Side-chain swaps in an antibody Fv directed at YdcR

The site on YdcR, a putative HTH-type transcriptional regulator from Pseudonocardiaceae, posed a problem of mixed chemistry. Its helices and loops placed charged side chains beside aliphatic ones and exposed backbone, so a binder had to cover nonpolar surface while satisfying polar groups that lost their water.

Target sequence: MDANTAGMAVYERVAESIREDIRAGVLKPGDKLPGNRDLAEKYDVALGTAQKALRRLQDDGWLTATPAVGVFVNELPAETDRLDVAAELRELRQAVADLTERVQRIEEGTGES

Starting Fv: VH: QVQLQESGPGLVKPSETLSLTCTVSGFPVGERSWHWVRQAPGKGLEWLGVIYKDGSTEYNTPFTSRLTISVDTSKNQFSLKLSSVTAADTAVYYCARGNSGAPSHWGQGTLVTVSS VL: EIVLTQSPDFQSVTPKEKVTITCRASQSVGSELHWYQQKPDQSPKLLIKHATTLESGIPSRFSGSGSGTDFTLTINSLEAEDAATYYCQQVFTDPTTFGQGTKLEIK

Backbone model:
């Protein structure tokens, strides 16, 4: 049991397990998910819990329900898009630090004299 | 054919910890969820909690501070510990295999009496 | 939590008669309701799963019906060995819950 699932509602743990399968490529974009009863059996949870997990994943953009056809895995943003804010902040901070250093050199070289 | 057998002391003193083990035969304990249910004499069934195969647990609200359910895969067993017991905890305790969120295969039950 | 209310709490019945036990859920559980029989000093025994499906080995005099919030267990010709306590159980949401039980006795 890892700390990321501690205190989560059961449907949230099921949803996270499905997200992990999507990230790992076990479930690929365009794949059709099993029906609610099959998911309940697979995850050993109540039917309503499986339904709620799928609803959460649809609401969060991971899945799309096509009426009378099924529930399908969406094309996901690239991994970098989902984590890009932190990486972009680090890059921006580095760029600002570099520019600050360059400006200080220019100011010291011209202003001190 | 899965078989479940509860074991543990039949008599526990008030304020002590009730500890039971369910030995599972014919099925790997790591492959399913497992439930504890109890029944006080002459009363109905009371669900206590479940342990899922990822090791997470869910406990019935009155028991959240006193109940621990755990799994030992090396012995193919799962266990219940209920702390700070009183006479109200006297009951037959059942272990059961989960199936889609509900107990499906039940053990025979073991009576635990809480008495001085 | 989904509360299940059984009716009646107790019934004294004559052999060969039809017996009806009801279970009402506080909110819809679809078809996700099981029925159990429990005889004295025994663990519960599954009779009906998913409201209507008779478990293997259970006599055909038992049947279940209903969906949503209202469910019925029927014993069409009561036998002496059917004297027991009957429980409904919802399996739609975690955590599962049980009805309070219906005790049947033979007159």

All structures and binding effects were computed, and represent plausible estimates rather than measurements. Binder residues carry HC or LC for the heavy or light chain, and unprefixed residues are the target's. Numbering is sequential along each chain. Each mutant was built on the best design so far, called the parent.

The first mutant swapped LC Gly30, which had no steady target contact, to Glu. Carrying this swap, the binder was predicted to be about unchanged in binding, and the parent stayed. The glutamate hydrogen-bonded to Gln51, perhaps gaining little over bonds to water.

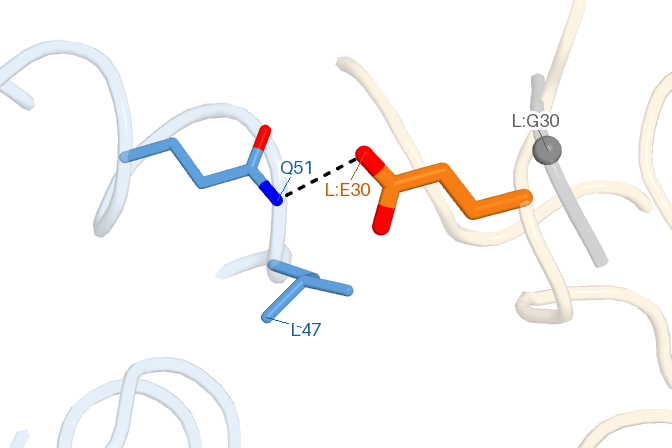
LC Gly30 to Glu near Leu47 and Gln51, with the old side chain gray, the new one orange and target residues blue. Each close-up shows one of several predicted models, with close polar atoms joined by dashes; only those that persist from model to model count as bonds in the text.

The next mutant combined HC Tyr52 to Phe, LC Gly30 to Glu and LC Ser31 to Asp. Only the tyrosine had held steady contacts, against Val10 and Val45. Once swapped, the binder was expected to grip more loosely than the parent, which was retained. The phenylalanine kept that packing, the glutamate reached Gln51 and the aspartate formed a salt bridge with Arg37, so the contacts did not explain the loss.

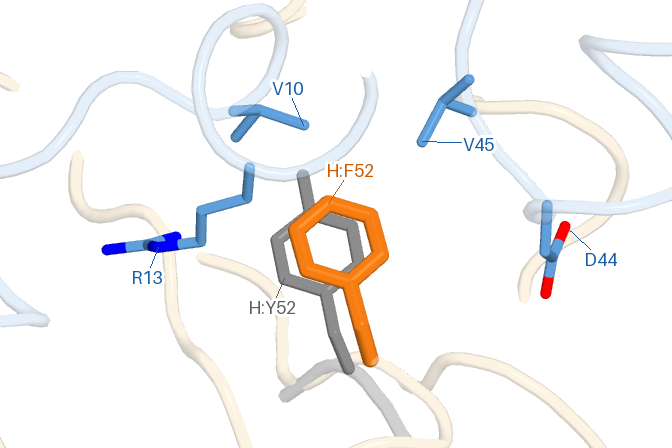
HC Tyr52 to Phe, with Val10, Arg13, Asp44 and Val45.

HC Lys53 to Leu and HC Gly55 to Arg then accompanied LC Gly30 to Glu. The lysine had grazed Lys42, and neither glycine had a steady partner. So edited, the Fv was predicted to bind more strongly and became the parent. HC Leu53 lay against Asp44, LC Glu30 bonded to Gln51 and HC Arg55 found no partner. HC Ser33 also gained packing with Asp44, and LC Asp94 with Ala46. A closer fit around this target loop may have helped, although no swap could be credited alone.

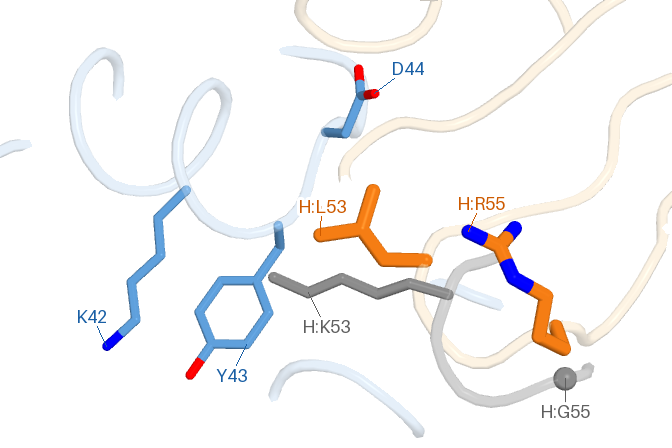
HC Lys53 to Leu and HC Gly55 to Arg, with Lys42, Tyr43 and Asp44.

HC Ser33 to Val, HC Leu53 to Ser and HC Gly98 to Glu followed. All three old residues had met Asp44, the serine through backbone and side-chain hydrogen bonds and the glycine only faintly. Due to these swaps, the modelled interaction was severely undermined, and they were dropped. No reliable pose emerged. Removing a hydroxyl and adding an acid near Asp44 were plausible causes.

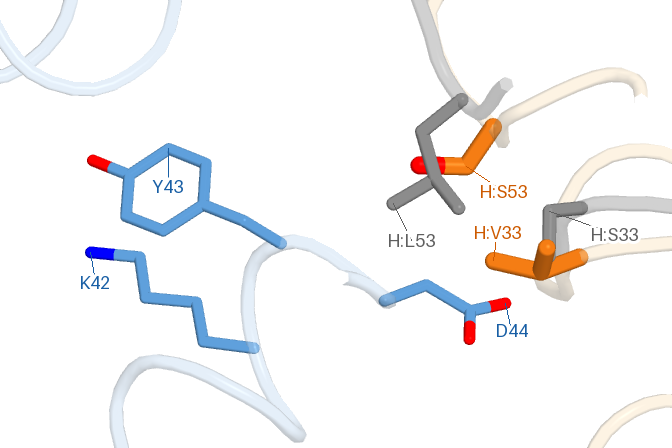
HC Ser33 to Val and HC Leu53 to Ser, overlaid on the parent's pose near Lys42, Tyr43 and Asp44.

LC His50, which had hydrogen-bonded to Arg37, was swapped to Trp. With tryptophan there, predicted binding was impaired, and histidine stayed. The larger ring only brushed Arg37, suggesting that bulk could not replace a well-placed hydrogen bond acceptor.

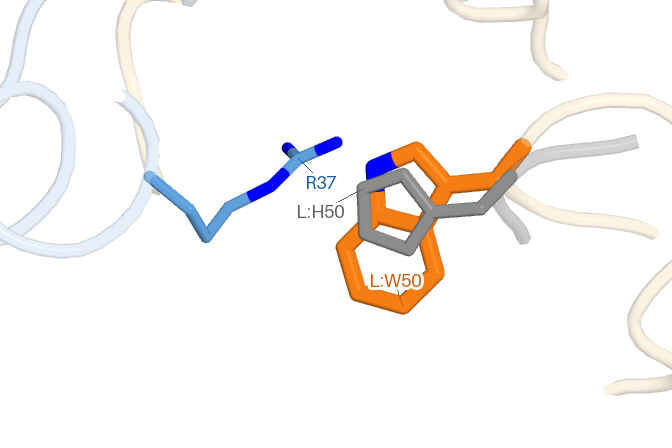
LC His50 to Trp beside Arg37.

Another mutant joined HC Leu53 to Pro, HC Ser56 to Leu, HC Asn99 to Phe and HC Ser104 to Leu. HC Leu53 and the HC Asn99 backbone had engaged Asp44, HC Ser56 had bonded to Arg13, and HC Ser104 had no steady contact. Once these swaps were made, the computed grip was looser, and the parent stood. HC Leu56 packed against Val10 and Arg13, and HC Phe99 against Glu41 with its backbone bond intact. This apparently did not repay the loss of the Arg13 bond, the packing at HC position 53 and the hold of LC Asp94 on Ala46.

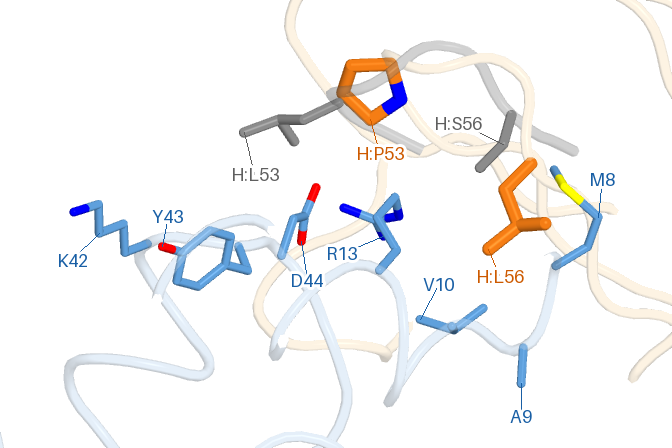
HC Ser56 to Leu and HC Leu53 to Pro, with target residues including Val10, Arg13 and Asp44.

HC Arg32 to Ser, HC Ser33 to Asn, HC Gly98 to Asp and LC Asp94 to Glu came next. The HC residues had met Asp44 through a salt bridge, hydrogen bonds and a light touch, respectively, while LC Asp94 had bonded to Thr49 and the Ala46 backbone. Thus altered, the Fv was predicted to bind far less strongly and was set aside. Its placement was uncertain, but trading positive for negative charge near Asp44 probably contributed.

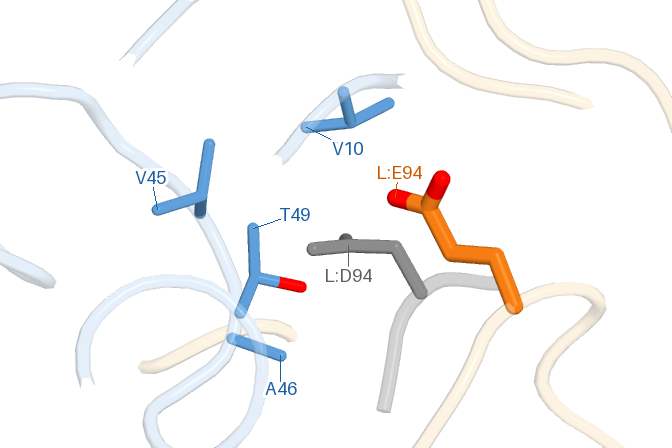
LC Asp94 to Glu, overlaid on the parent's pose near Val10, Val45, Ala46 and Thr49.

HC Leu53 to Gln was combined with LC Glu30 to Gly and LC Val91 to Thr. The leucine had rested on Asp44, the glutamate had bonded to Gln51, and the valine had skimmed Ala46 and Leu47. Owing to these swaps, the predicted interaction was greatly weakened, and none was kept. No dependable pose was available, though making two nonpolar side chains polar may have loosened the packing.

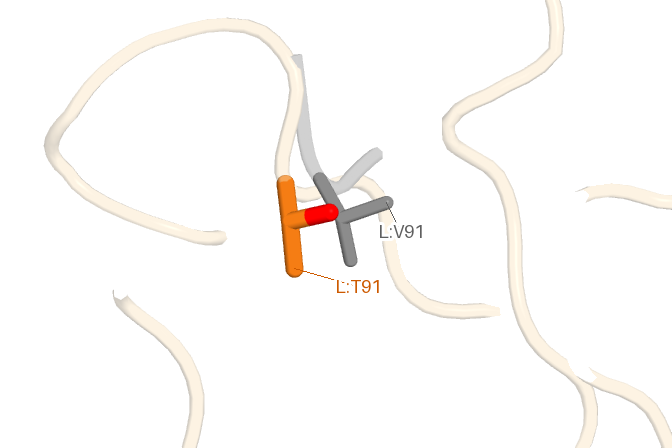
LC Val91 to Thr, with no target residue close enough to be drawn.

The next swaps were HC Ser33 to Lys, HC Tyr52 to Trp and LC Val91 to Trp. The serine had held Asp44, the tyrosine had covered Val10 and Val45, and the valine had grazed Ala46 and Leu47. Carrying them, the binder was heavily impaired in modelled binding and was discarded. It could not be placed with confidence, possibly because three larger side chains crowded the target loop.

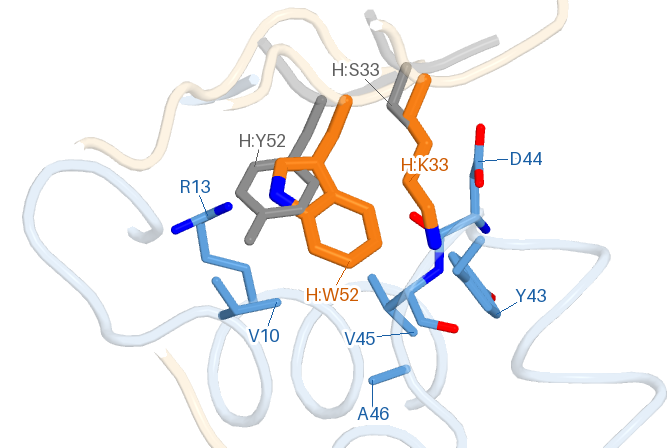
HC Ser33 to Lys and HC Tyr52 to Trp, overlaid on the parent's pose near Val10, Asp44 and Val45.

LC Asp94 to Pro replaced a side chain that had packed against Ala46 and bonded to its backbone and to Thr49. Once it was made, the binder was expected to grip more tightly and became the parent. Proline scarcely reached either residue, and the HC Asn99 backbone bond to Asp44 disappeared, but LC Phe92 gained packing with Leu47. Proline may have stiffened its loop in a useful shape.

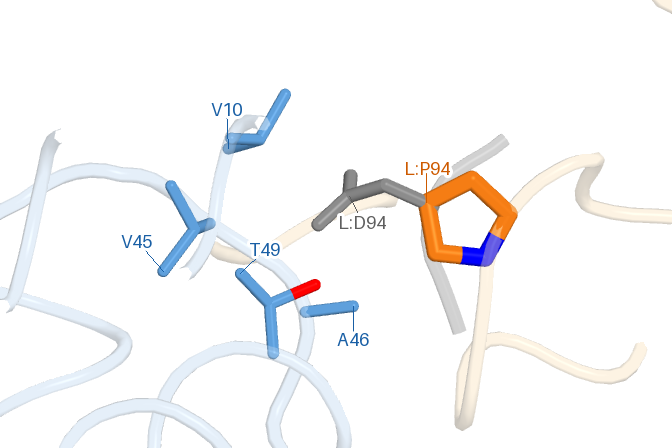
LC Asp94 to Pro, with Val10, Val45, Ala46 and Thr49.

HC Tyr52 to Trp, HC Leu53 to Val, HC Glu58 to Leu and HC Gly101 to Glu were made together. The tyrosine had covered Val10 and Val45, and the leucine Tyr43 and Asp44. The glutamate had brushed Val10, and the glycine Asp44 through Ala46. So edited, the Fv was predicted to bind far less strongly and was rejected. HC Trp52 kept Val10 and bonded to the Asp44 backbone, while HC Glu101 engaged Val45 and Ala46. However, HC Val53 and HC Leu58 lacked steady contacts, and HC Ser33 lost its packing. Poorer fit and an acid near Asp44 may have outweighed the gains.

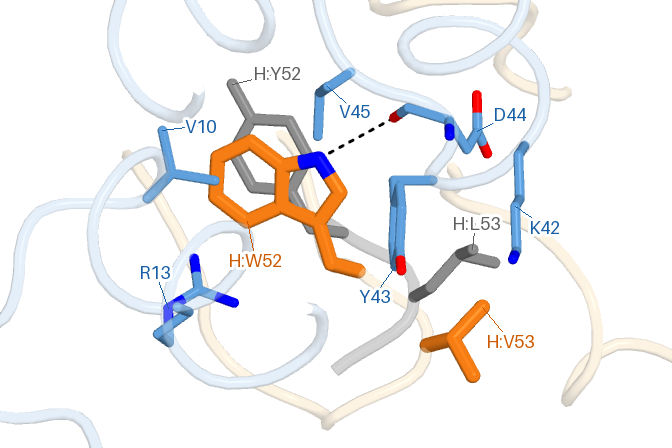
HC Tyr52 to Trp and HC Leu53 to Val, with target residues including Val10, Tyr43, Asp44 and Val45.

HC Tyr52 to Phe was then made alone, removing the hydroxyl from the ring over Val10 and Val45. Due to this swap, the computed interaction was undermined, and tyrosine stayed. The ring kept both contacts and LC Pro94 settled against Ala46, but HC Leu53 lost Tyr43, so a small shift in seating may have been responsible.

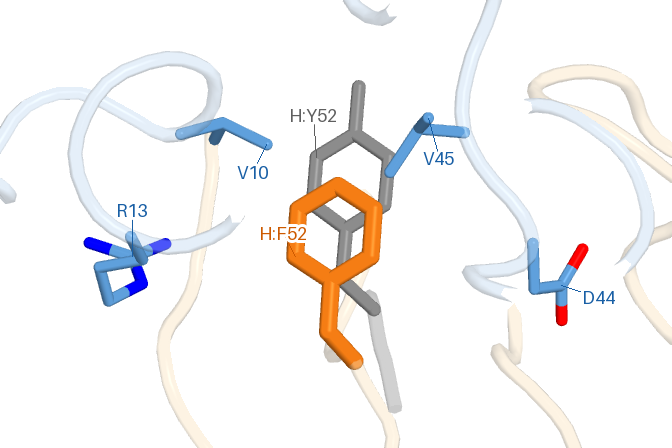
HC Tyr52 to Phe among Val10, Arg13, Asp44 and Val45.

HC Tyr52 to Phe was next accompanied by HC Pro103 to Leu, LC Pro94 to Asp and LC Pro95 to Gln. The tyrosine had covered the same valines, and among the prolines only LC Pro94 had grazed the target, at Ala46 and Thr49. Carrying all four swaps, the binder was improved in predicted binding and became the parent. HC Phe52 kept the valines, LC Asp94 recovered its bonds, and HC Ser100 gained bonds to the Ala40 and Val45 backbones, although HC Ser33 lost packing with Asp44. HC Leu103 and LC Gln95 made no steady contact, so replacing those prolines may have acted through loop shape.

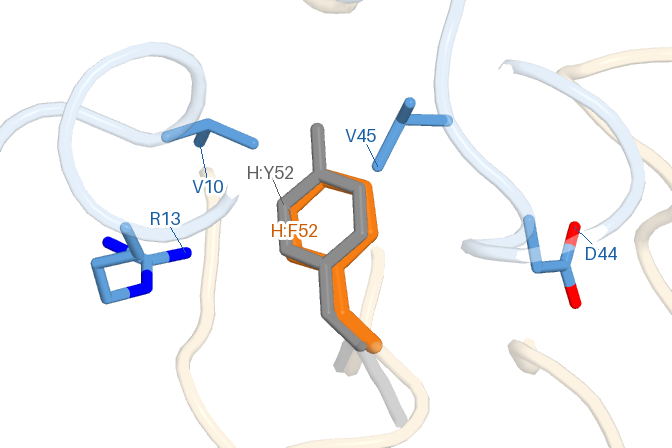
HC Tyr52 to Phe, shown with Val10, Arg13, Asp44 and Val45.

Another mutant carried HC Glu58 to Ile, LC Ser31 to Gly, LC Glu32 to Tyr and LC Phe92 to His. The first two residues had made little or no contact. LC Glu32 had paired with Arg37 and touched Leu47, while LC Phe92 had covered Leu47, Gly48 and Gln51. Once these swaps were made, the expected grip was much looser, and the parent was kept. The pose changed, with LC Tyr32 against Arg37, Asp38 and Glu41, LC His92 just reaching Arg37 and HC Ile58 skimming Ala46. Losing both the salt bridge and the aromatic cover probably unseated the light chain.

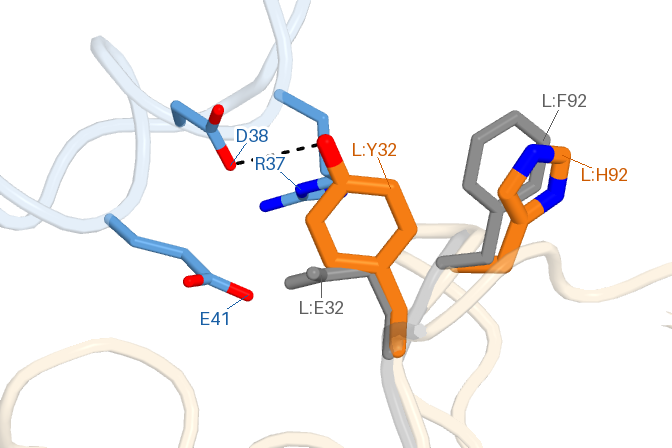
LC Glu32 to Tyr and LC Phe92 to His near Arg37, Asp38 and Glu41, with the parent overlaid on the mutant's pose.

HC Phe52 to Tyr, HC Gly98 to Arg and LC Phe92 to Gln followed. The HC ring had covered Val10 and Val45, the glycine had brushed Asp44, and the LC ring had spanned Leu47, Gly48 and Gln51. Thus edited, the Fv was predicted to bind far less strongly and was dropped. HC Tyr52 kept the valines, HC Arg98 formed a salt bridge with Asp44, and LC Gln92 bonded to Gln51 and the Gly48 backbone. The likely costs were the missing LC ring and the loss of HC Ser100 bonds to Ala40, Asp44 and Val45.

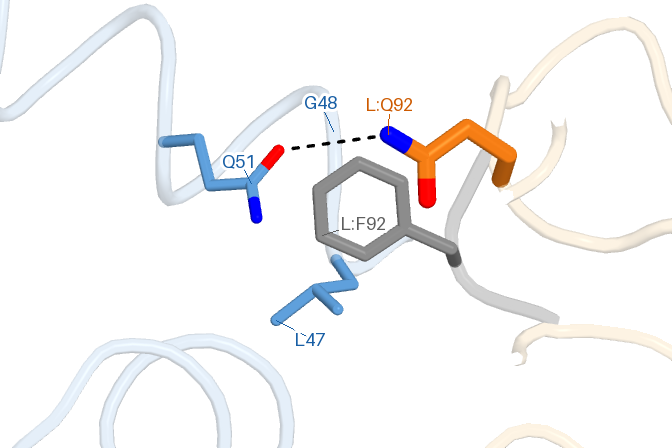
LC Phe92 to Gln, with Leu47, Gly48 and Gln51.

LC Asp94, bonded to Thr49 and the Ala46 backbone, was swapped to Ile. Due to this swap, the modelled interaction was severely undermined, and aspartate stayed. No trustworthy pose resulted. Proline had given up the same bonds with a predicted gain, so isoleucine perhaps added awkward bulk without constraining the loop in return.

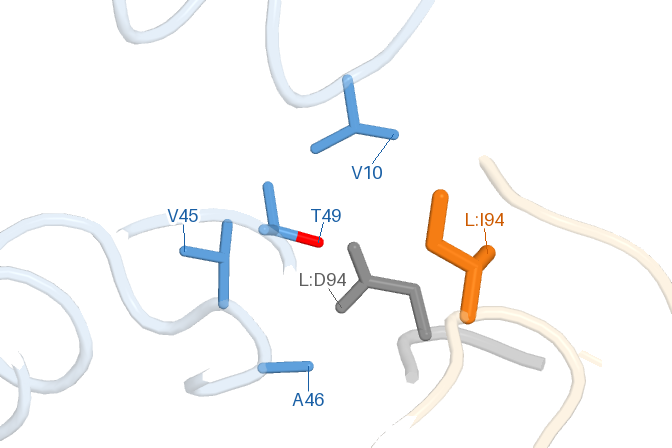
LC Asp94 to Ile, overlaid on the parent's pose near Val10, Val45, Ala46 and Thr49.

The best design overall was the thirteenth mutant, which had a confidently modelled interface and was predicted to bind far better than the start. It carried HC Tyr52 to Phe, HC Lys53 to Leu, HC Gly55 to Arg, HC Pro103 to Leu, LC Gly30 to Glu and LC Pro95 to Gln.

Final Fv: VH: QVQLQESGPGLVKPSETLSLTCTVSGFPVGERSWHWVRQAPGKGLEWLGVIFLDRSTEYNTPFTSRLTISVDTSKNQFSLKLSSVTAADTAVYYCARGNSGALSHWGQGTLVTVSS VL: EIVLTQSPDFQSVTPKEKVTITCRASQSVESELHWYQQKPDQSPKLLIKHATTLESGIPSRFSGSGSGTDFTLTINSLEAEDAATYYCQQVFTDQTTFGQGTKLEIK

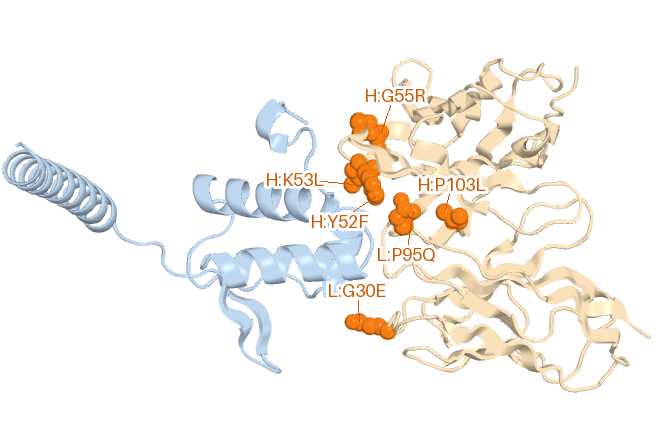
The final complex, with the target pale blue, the binder pale orange and side chains differing from the start as orange spheres.

The predictions favored small polar residues at the Asp44 to Ala46 loop, namely HC Ser33, HC Ser100 and LC Asp94, with proline an alternative at LC position 94 in one background. Around these they favored nonpolar cover: HC Leu53 against Tyr43 and Asp44, LC Phe92 across Leu47, Gly48 and Gln51, and a ring at HC position 52 over Val10 and Val45. Tyrosine was preferred there in the only isolated comparison, although the final design carried phenylalanine. The target's arginines were served by acids and hydrogen bond acceptors, with LC Glu32 and LC His50 at Arg37, and HC Asp54 and HC Ser56 at Arg13.

The predictions disfavored Trp at LC position 50 and Ile at LC position 94. On the weaker evidence of combined swaps, they also argued against enlarging HC Ser33, HC Gly98 or HC Gly101, and against replacing HC Leu53, LC Val91 or LC Phe92, even where the mutant gained new contacts.